# A nanobody against the helical face of a tautomerase-like protein

A glutamate projects from a helix lined with alanines and valines, a conspicuous charge among small nonpolar neighbors. It marks the site studied here on the 4-oxalocrotonate tautomerase-like domain-containing protein from Burkholderiaceae. All structures and outcomes below came from prediction and scoring, and none was checked by experiment.

Target sequence: MPTLEVYLPQGHADDRKASLIQGLTQATVDAIGAPAESVRILLSELPATNIGLGGKLTPAGLPVIIAILIAGRTDAQKEALIAALSETSVAVLDVPLQATRVIIKDIPNTSFGLGGQTARALGR

Starting nanobody: QVQLVESGGGMVQPGGSLRLSCAASGFTSPYISDSWVRRAPGKGPEWVSTIRRSGIVIYYADSVKGRFTISRDNAKNTLYLQMNSLKPEDTALYYCARQYQDKSTHMFKYHWGQGTQVTVSS

Modelled complex:
């Protein structure tokens, strides 16, 4: 049940954002085998005045992707996920690879709720 | 112009091996992945294997796992498919495909090669 929080600058066309969601979903499926329908993606667009890197306002501080996973994936799966999400961001957003940042947060299955029940209670 | 050219097909007996190559040229933009797709006589296309651009994510159709190995030489811009323990059901026209994002429409699209024939028979 991966949840991706994706931060990008304002100004991308709607069809580019749609392609990013499609591409990041497929990257997650490819890397860790999650069902595509279980991948949730939230895009947050930030104005230029809200993006900092090294103490300066710059779009080079994005994209940043926070991938929230129920714990249990291997180090190899996490490496694959970082690579796949970064590759997709480069291709869709036309950014240099070094501008991409992917952070994986593992959470216990007792800390994930679906329909008012924990993932543990649902057998996940 | 973007081109994908397959080679290395031929006739082989069951249990034999072949190595397919796909030379890529002419592209100037980042791409997502390279794949092998095959079409057996009288059948539709069947996906065989994919390697993503980083080379870290590689996956196979269940029918070829353990027998086929996809790889890519980035210096030569050439995709490979090593096919071992070949069976008559592997007889097909094998295509390489490269997934990219079209810059004008932002849709994901594929460049396709012309295919190379693999025939597995006694």
């Amino acid at each position: 049940m991966p949840t991706l929080e994706v931060y990008l600058p304002q100004g991308h066309a709607d069809d580019r954002k749609a392609s990013l969601i499609q591409g990041l979903t497929q990257a997650t499926v490819d890397a860790i085998g999650a069902p595509a329908e279980s991948v949730r993606i939230l895009l947050s667009e930030l104005p230029a005045t809200n993006i900092g890197l090294g103490g300066k306002l710059t779009p080079a501080g994005l994209p940043v992707i926070i991938a929230i996973l129920i714990a249990g994936r291997t180090d190899a799966q996490k490496e694959a996920l970082i690579a796949a999400l970064s590759e997709t961001s480069v291709a869709v957003l036309d950014v240099p690879l070094q501008a991409t940042r992917v952070i994986i947060k593992d959470i216990p299955n007792t800390s994930f709720g679906l329909g008012g029940q924990t993932a543990r209670a649902l057998g996940r | 112009q973007v081109q994908l050219v397959e080679s290395g097909g031929g006739m082989v007996q069951p249990g034999g091996s072949l190595r397919l190559s796909c030379a890529a040229s002419g592209f100037t933009s980042p791409y997502i992945s390279d794949s092998w797709v095959r079409r057996a006589p009288g059948k539709g296309p069947e996906w065989v294997s994919t390697i993503r651009r980083s080379g870290i994510v590689i996956y196979y159709a269940d029918s070829v796992k353990g027998r086929f190995t996809i790889s890519r030489d980035n210096a030569k811009n050439t995709l490979y498919l090593q096919m071992n323990s070949l069976k008559p059901e592997d007889t097909a026209l094998y295509y390489c495909a490269r997934q990219y994002q079209d810059k004008s429409t932002h849709m994901f699209k594929y460049h396709w090669g012309q295919g190379t024939q693999v025939t597995v028979s006694s």

Residues are numbered sequentially along each chain, not by an antibody scheme. In the starting model, the binder's CDR2 loop lay between that glutamate, E87, and the target's D30. CDR1 rested against target V90 and A91, while CDR3 spanned the region from target D15 to G23 and reached V92 and D94. Each design was made from the running best and compared with it.

## CDR2 and the acidic side of the site

The mutation V57G was strongly disfavored by the calculation. Binder V57 had rested against target D30 and A80, and with glycine there the complex could not be modelled reliably. Removing the side chain probably left a gap and made the loop more flexible.

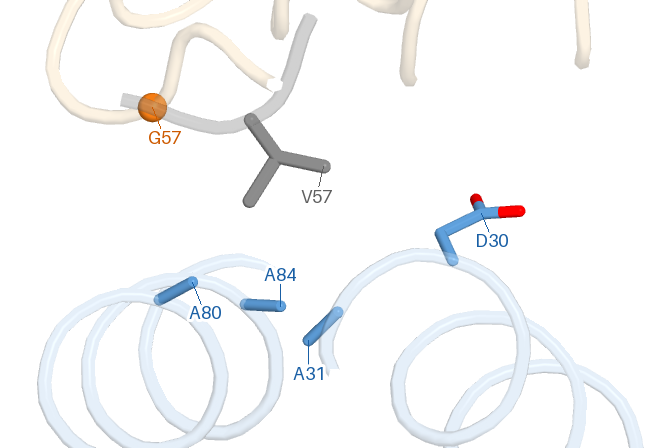
Binder mutation V57G, with the old residue in gray, the new one in orange, and target D30, A31, A80 and A84 in blue. These views use one predicted model apiece and draw its polar contacts as dashes; only those that persist from model to model count as bonds in the text.

A design combining S54L in CDR2 with M107K in CDR3 was superior by the score and became the running best. Leucine gave up the serine's side-chain hydrogen bond to target E87 but kept the backbone one, and it added contact with A83 and L97. Binder R53 also settled against E87, while position 107 only grazed target S19 before and after. The new nonpolar packing is a plausible cause, although neither mutation was tested alone. Both were carried forward.

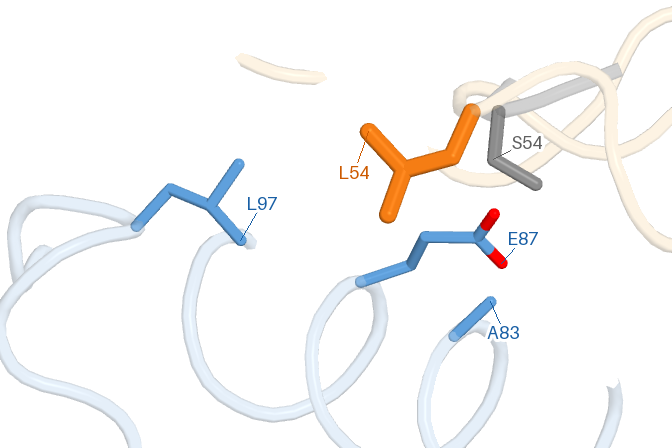
Binder mutation S54L beside target A83, E87 and L97.

With R52Y in CDR2, the design was expected to be a much weaker binder. The arginine had formed salt bridges with target D30 and E87, hydrogen-bonded to T88 and the A84 backbone, and lain against A27. The tyrosine design had no dependable binding mode, perhaps because a rigid, neutral ring could not reproduce that network.

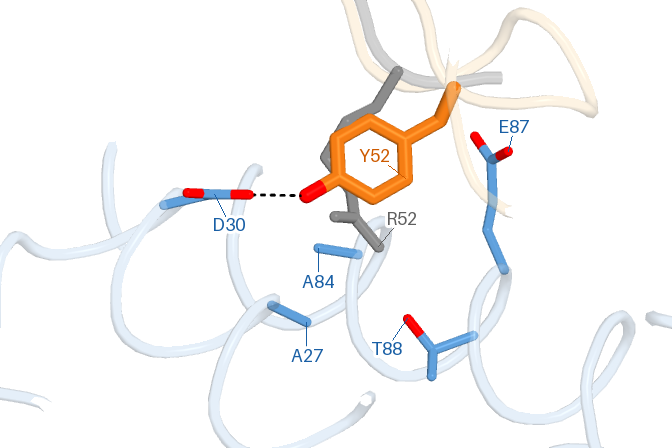
Binder mutation R52Y among target A27, D30, A84, E87 and T88.

## The nonpolar surface under CDR1 and CDR3

The calculation heavily disfavored R53Q in CDR2 together with F108N in CDR3. Binder R53 had touched target E87, and F108 had covered S19, Q22, G23 and V92. No trustworthy complex emerged. Because glycine has no side chain, G23 leaves room for a ring that asparagine would probably fill poorly, but R53Q may have contributed too.

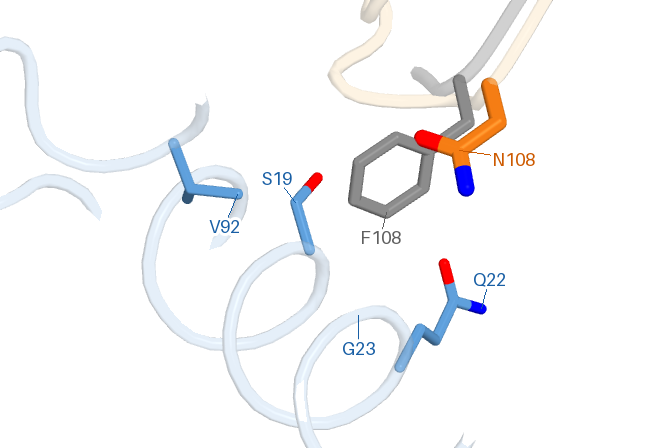
Binder mutation F108N over target S19, Q22, G23 and V92.

Pairing I32A in CDR1 with K103N in CDR3 gave a design far inferior by the score. Binder I32 had contacted target A91, and K103 had formed a salt bridge with D94. Afterward, the nanobody's placement was uncertain. The shorter nonpolar side chain, the missing charge or both could have been responsible.

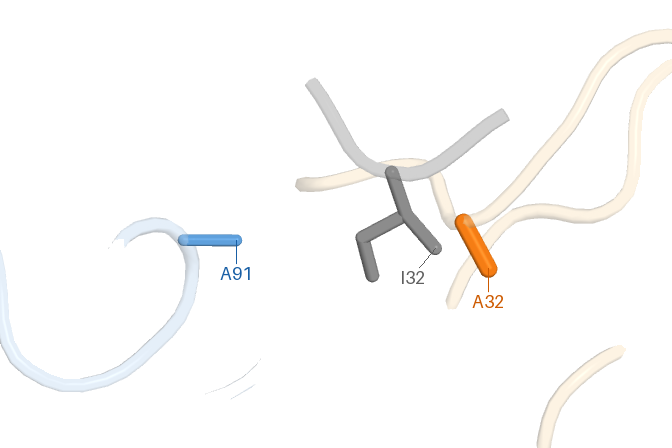
Binder mutation I32A next to target A91.

Y59H in CDR2 and F108T in CDR3 were together expected to make a far weaker binder. Binder Y59 had touched and hydrogen-bonded to target D30, which the shorter histidine might not reach, and threonine offered little to replace the ring over G23. The model found no convincing arrangement. This again suggested a need for a large side chain at 108, without isolating it.

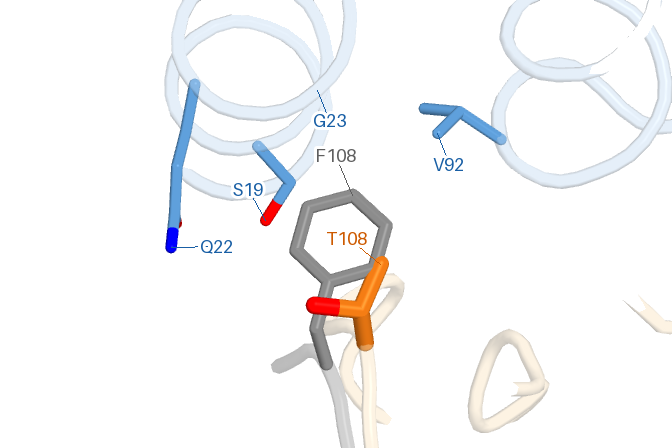
Binder mutation F108T, superimposed on the earlier design's pose, with target S19, Q22, G23 and V92.

## Along the helix from E87 to V92

R52G was sharply disfavored by the calculation. Glycine removed the whole side chain that had linked target D30, E87 and T88, and the predicted complex became unreliable. Those acidic groups had presumably lost a partner that both balanced their charge and filled the space between them.

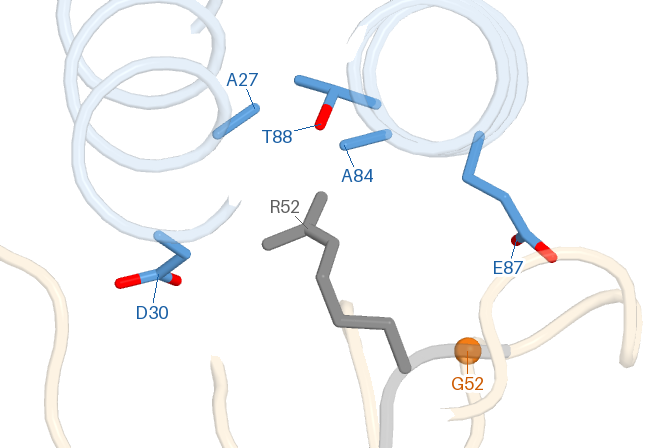
Binder mutation R52G with target A27, D30, A84, E87 and T88.

The design carrying L54M in CDR2 and Q101E in CDR3 was markedly inferior by the score. Binder L54 had lain against target A83, E87 and L97, and Q101 against V92, but their replacements could not be placed with confidence. Glutamate may have been costly beside a nonpolar valine, and flexible methionine may have packed less well than leucine.

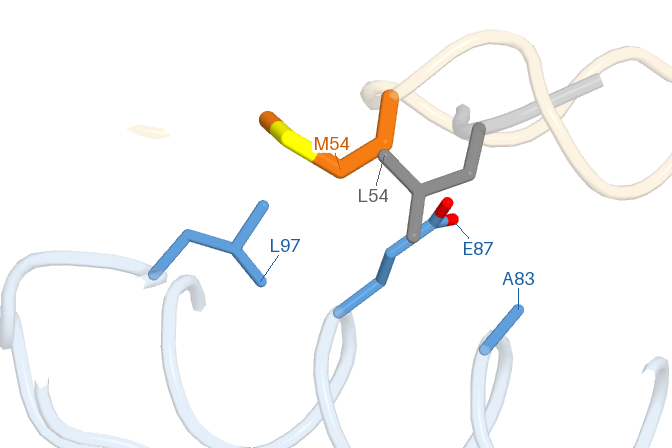
Binder mutation L54M near target A83, E87 and L97.

Q101Y was strongly favored by the calculation. Where glutamine had touched only target V92, tyrosine also reached S19 and A91. Its broad ring probably helped by spanning neighboring helices. The gain came despite the loss of a hydrogen bond between binder H106 and target D15, and Q101Y joined S54L and M107K in the running best.

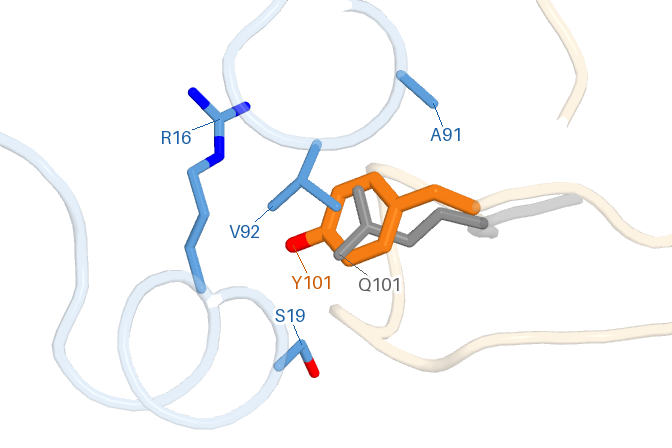
Binder mutation Q101Y among target R16, S19, A91 and V92.

## The CDR2 patch around A80 and A83

Introducing R52G and I56E, both in CDR2, produced what was expected to be a much weaker binder. Besides removing the arginine's salt bridges, the pair put an acid where binder I56 had contacted target E79, A80 and A83. No reliable complex was predicted. Repulsion from E79 was possible, but R52G alone had already been very damaging in an earlier design.

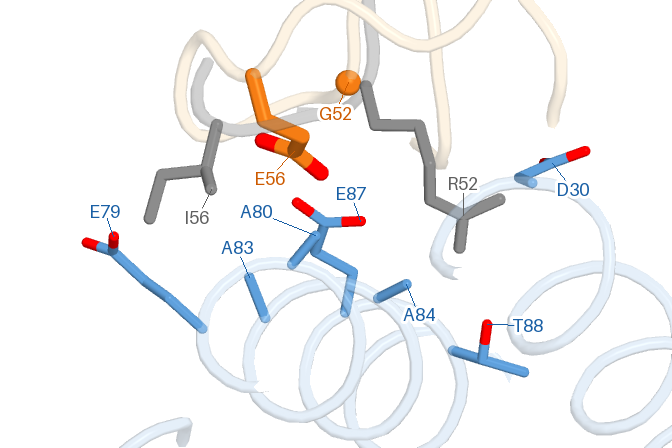
Binder mutations R52G and I56E, superimposed on the earlier design's pose, with target D30, E79, A80, A83, A84, E87 and T88.

V57W in CDR2 with H106K in CDR3 proved far inferior by the score. Binder V57 had fitted against target D30, A31 and A80, while H106 had touched A13, D15 and R16 and made a backbone hydrogen bond to S19. The new design's binding mode was unresolved. Tryptophan may have been too large, and lysine may have been repelled by R16.

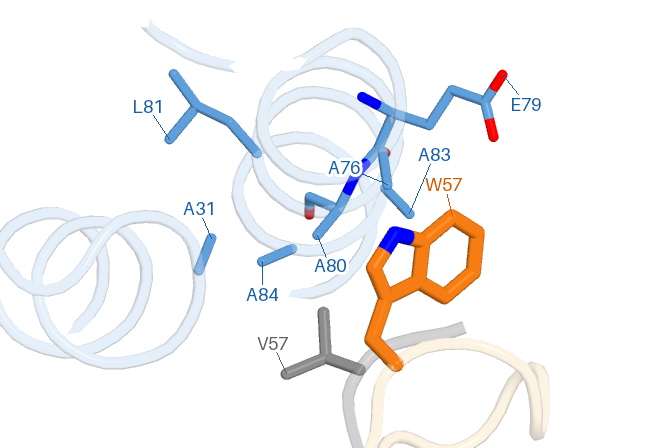
Binder mutation V57W surrounded by target residues including A31, E79, A80, A83 and A84.

The calculation disfavored L54R. Arginine kept the backbone hydrogen bond and contact with target E87, but formed no salt bridge and lost A83 and L97. Binder R53 also lost contact with E87, as did I56 with E79. Despite the nearby acid, this position seemed better served by leucine's nonpolar fit.

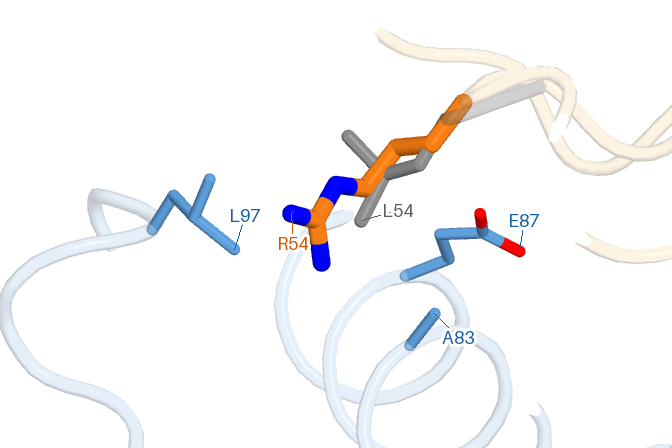
Binder mutation L54R alongside target A83, E87 and L97.

## Between the helices, under CDR3 and CDR2

With Y101I in CDR3, the design was inferior by the score. Isoleucine still touched target A91 and V92 but no longer reached S19, suggesting that reach mattered here as well as nonpolar character.

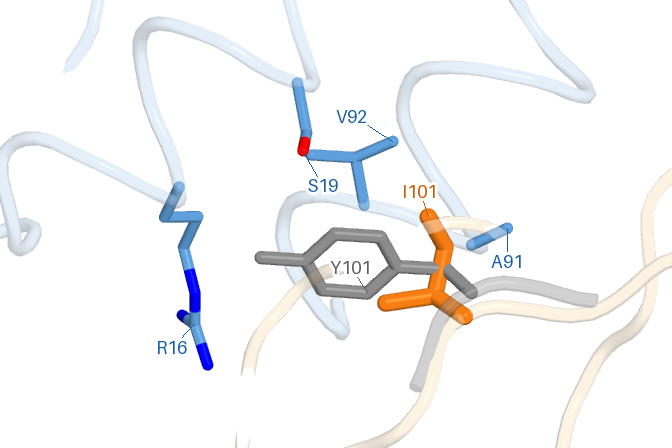
Binder mutation Y101I facing target R16, S19, A91 and V92.

Combining V57F in CDR2 with K107Y in CDR3 was heavily disfavored by the calculation. Binder V57 had nestled against target D30, A31 and A80, whereas K107 had only brushed S19. The resulting model was too uncertain to assign contacts. Crowding at 57 would agree with the V57W design, though each carried another mutation.

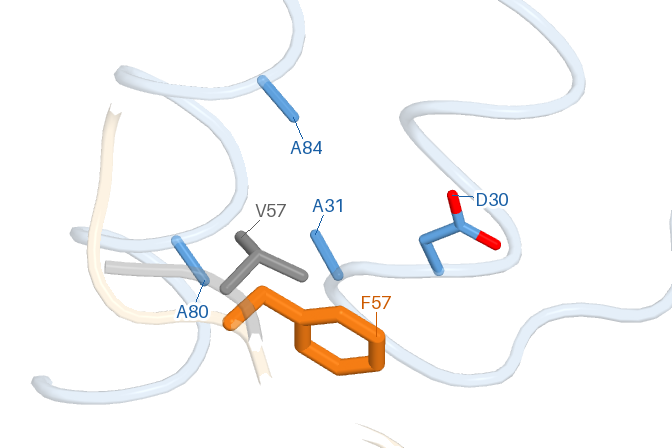
Binder mutation V57F beside target D30, A31, A80 and A84.

A design with R52W in CDR2 and Y101F in CDR3 was expected to be a weaker binder. Tryptophan lay against target A27, D30, A84 and E87 and hydrogen-bonded to D30, but lacked arginine's salt bridges and its bonds to A84 and T88. Phenylalanine kept the tyrosine's contacts and added R16. Elsewhere, binder H106 regained its hydrogen bond to target D15, R53 traded packing against E87 for a backbone hydrogen bond, and L54 lost A83. Tryptophan's partial substitution for arginine may explain why the setback was smaller than with tyrosine or glycine at 52, although the effect of Y101F could not be separated.

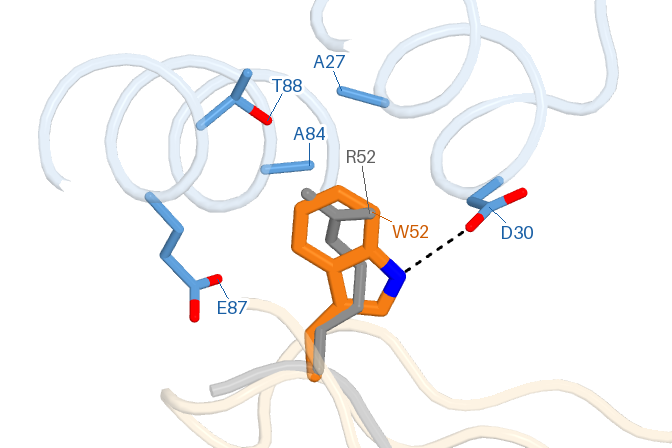
Binder mutation R52W amid target A27, D30, A84, E87 and T88.

## The whole interface

The best design overall carried S54L, Q101Y and M107K. It was far superior to the start by the score, and its interface was predicted with confidence.

Final nanobody: QVQLVESGGGMVQPGGSLRLSCAASGFTSPYISDSWVRRAPGKGPEWVSTIRRLGIVIYYADSVKGRFTISRDNAKNTLYLQMNSLKPEDTALYYCARQYYDKSTHKFKYHWGQGTQVTVSS

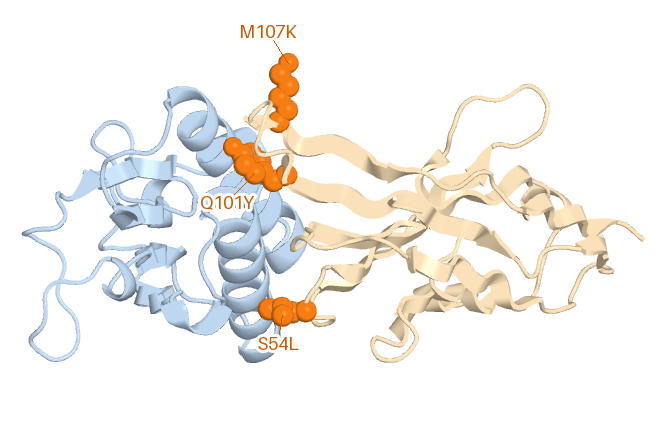
The final complex, with the target in pale blue, the binder in pale orange and the side chains that differ from the start as orange spheres.

The predictions favor a binder that meets the target's acids with a well-placed charge and covers the surrounding helices with closely fitting side chains. In CDR2, that means arginine at 52 to bridge target D30 and E87, leucine at 54 against A83 and L97, and a compact valine at 57. In CDR3, they favor tyrosine at 101, whose ring reaches from target V92 to S19. Binder I32, R53, I56, Y59, K103, H106 and F108 appear worth keeping, although they were changed only in paired mutations, and K107 has no demonstrated role of its own.

The predictions argue against replacing binder R52, and against glycine at 57, arginine at 54 or isoleucine at 101. With less certainty, they also disfavor bulky rings at 57, small polar side chains at 108 and a negative charge at 101.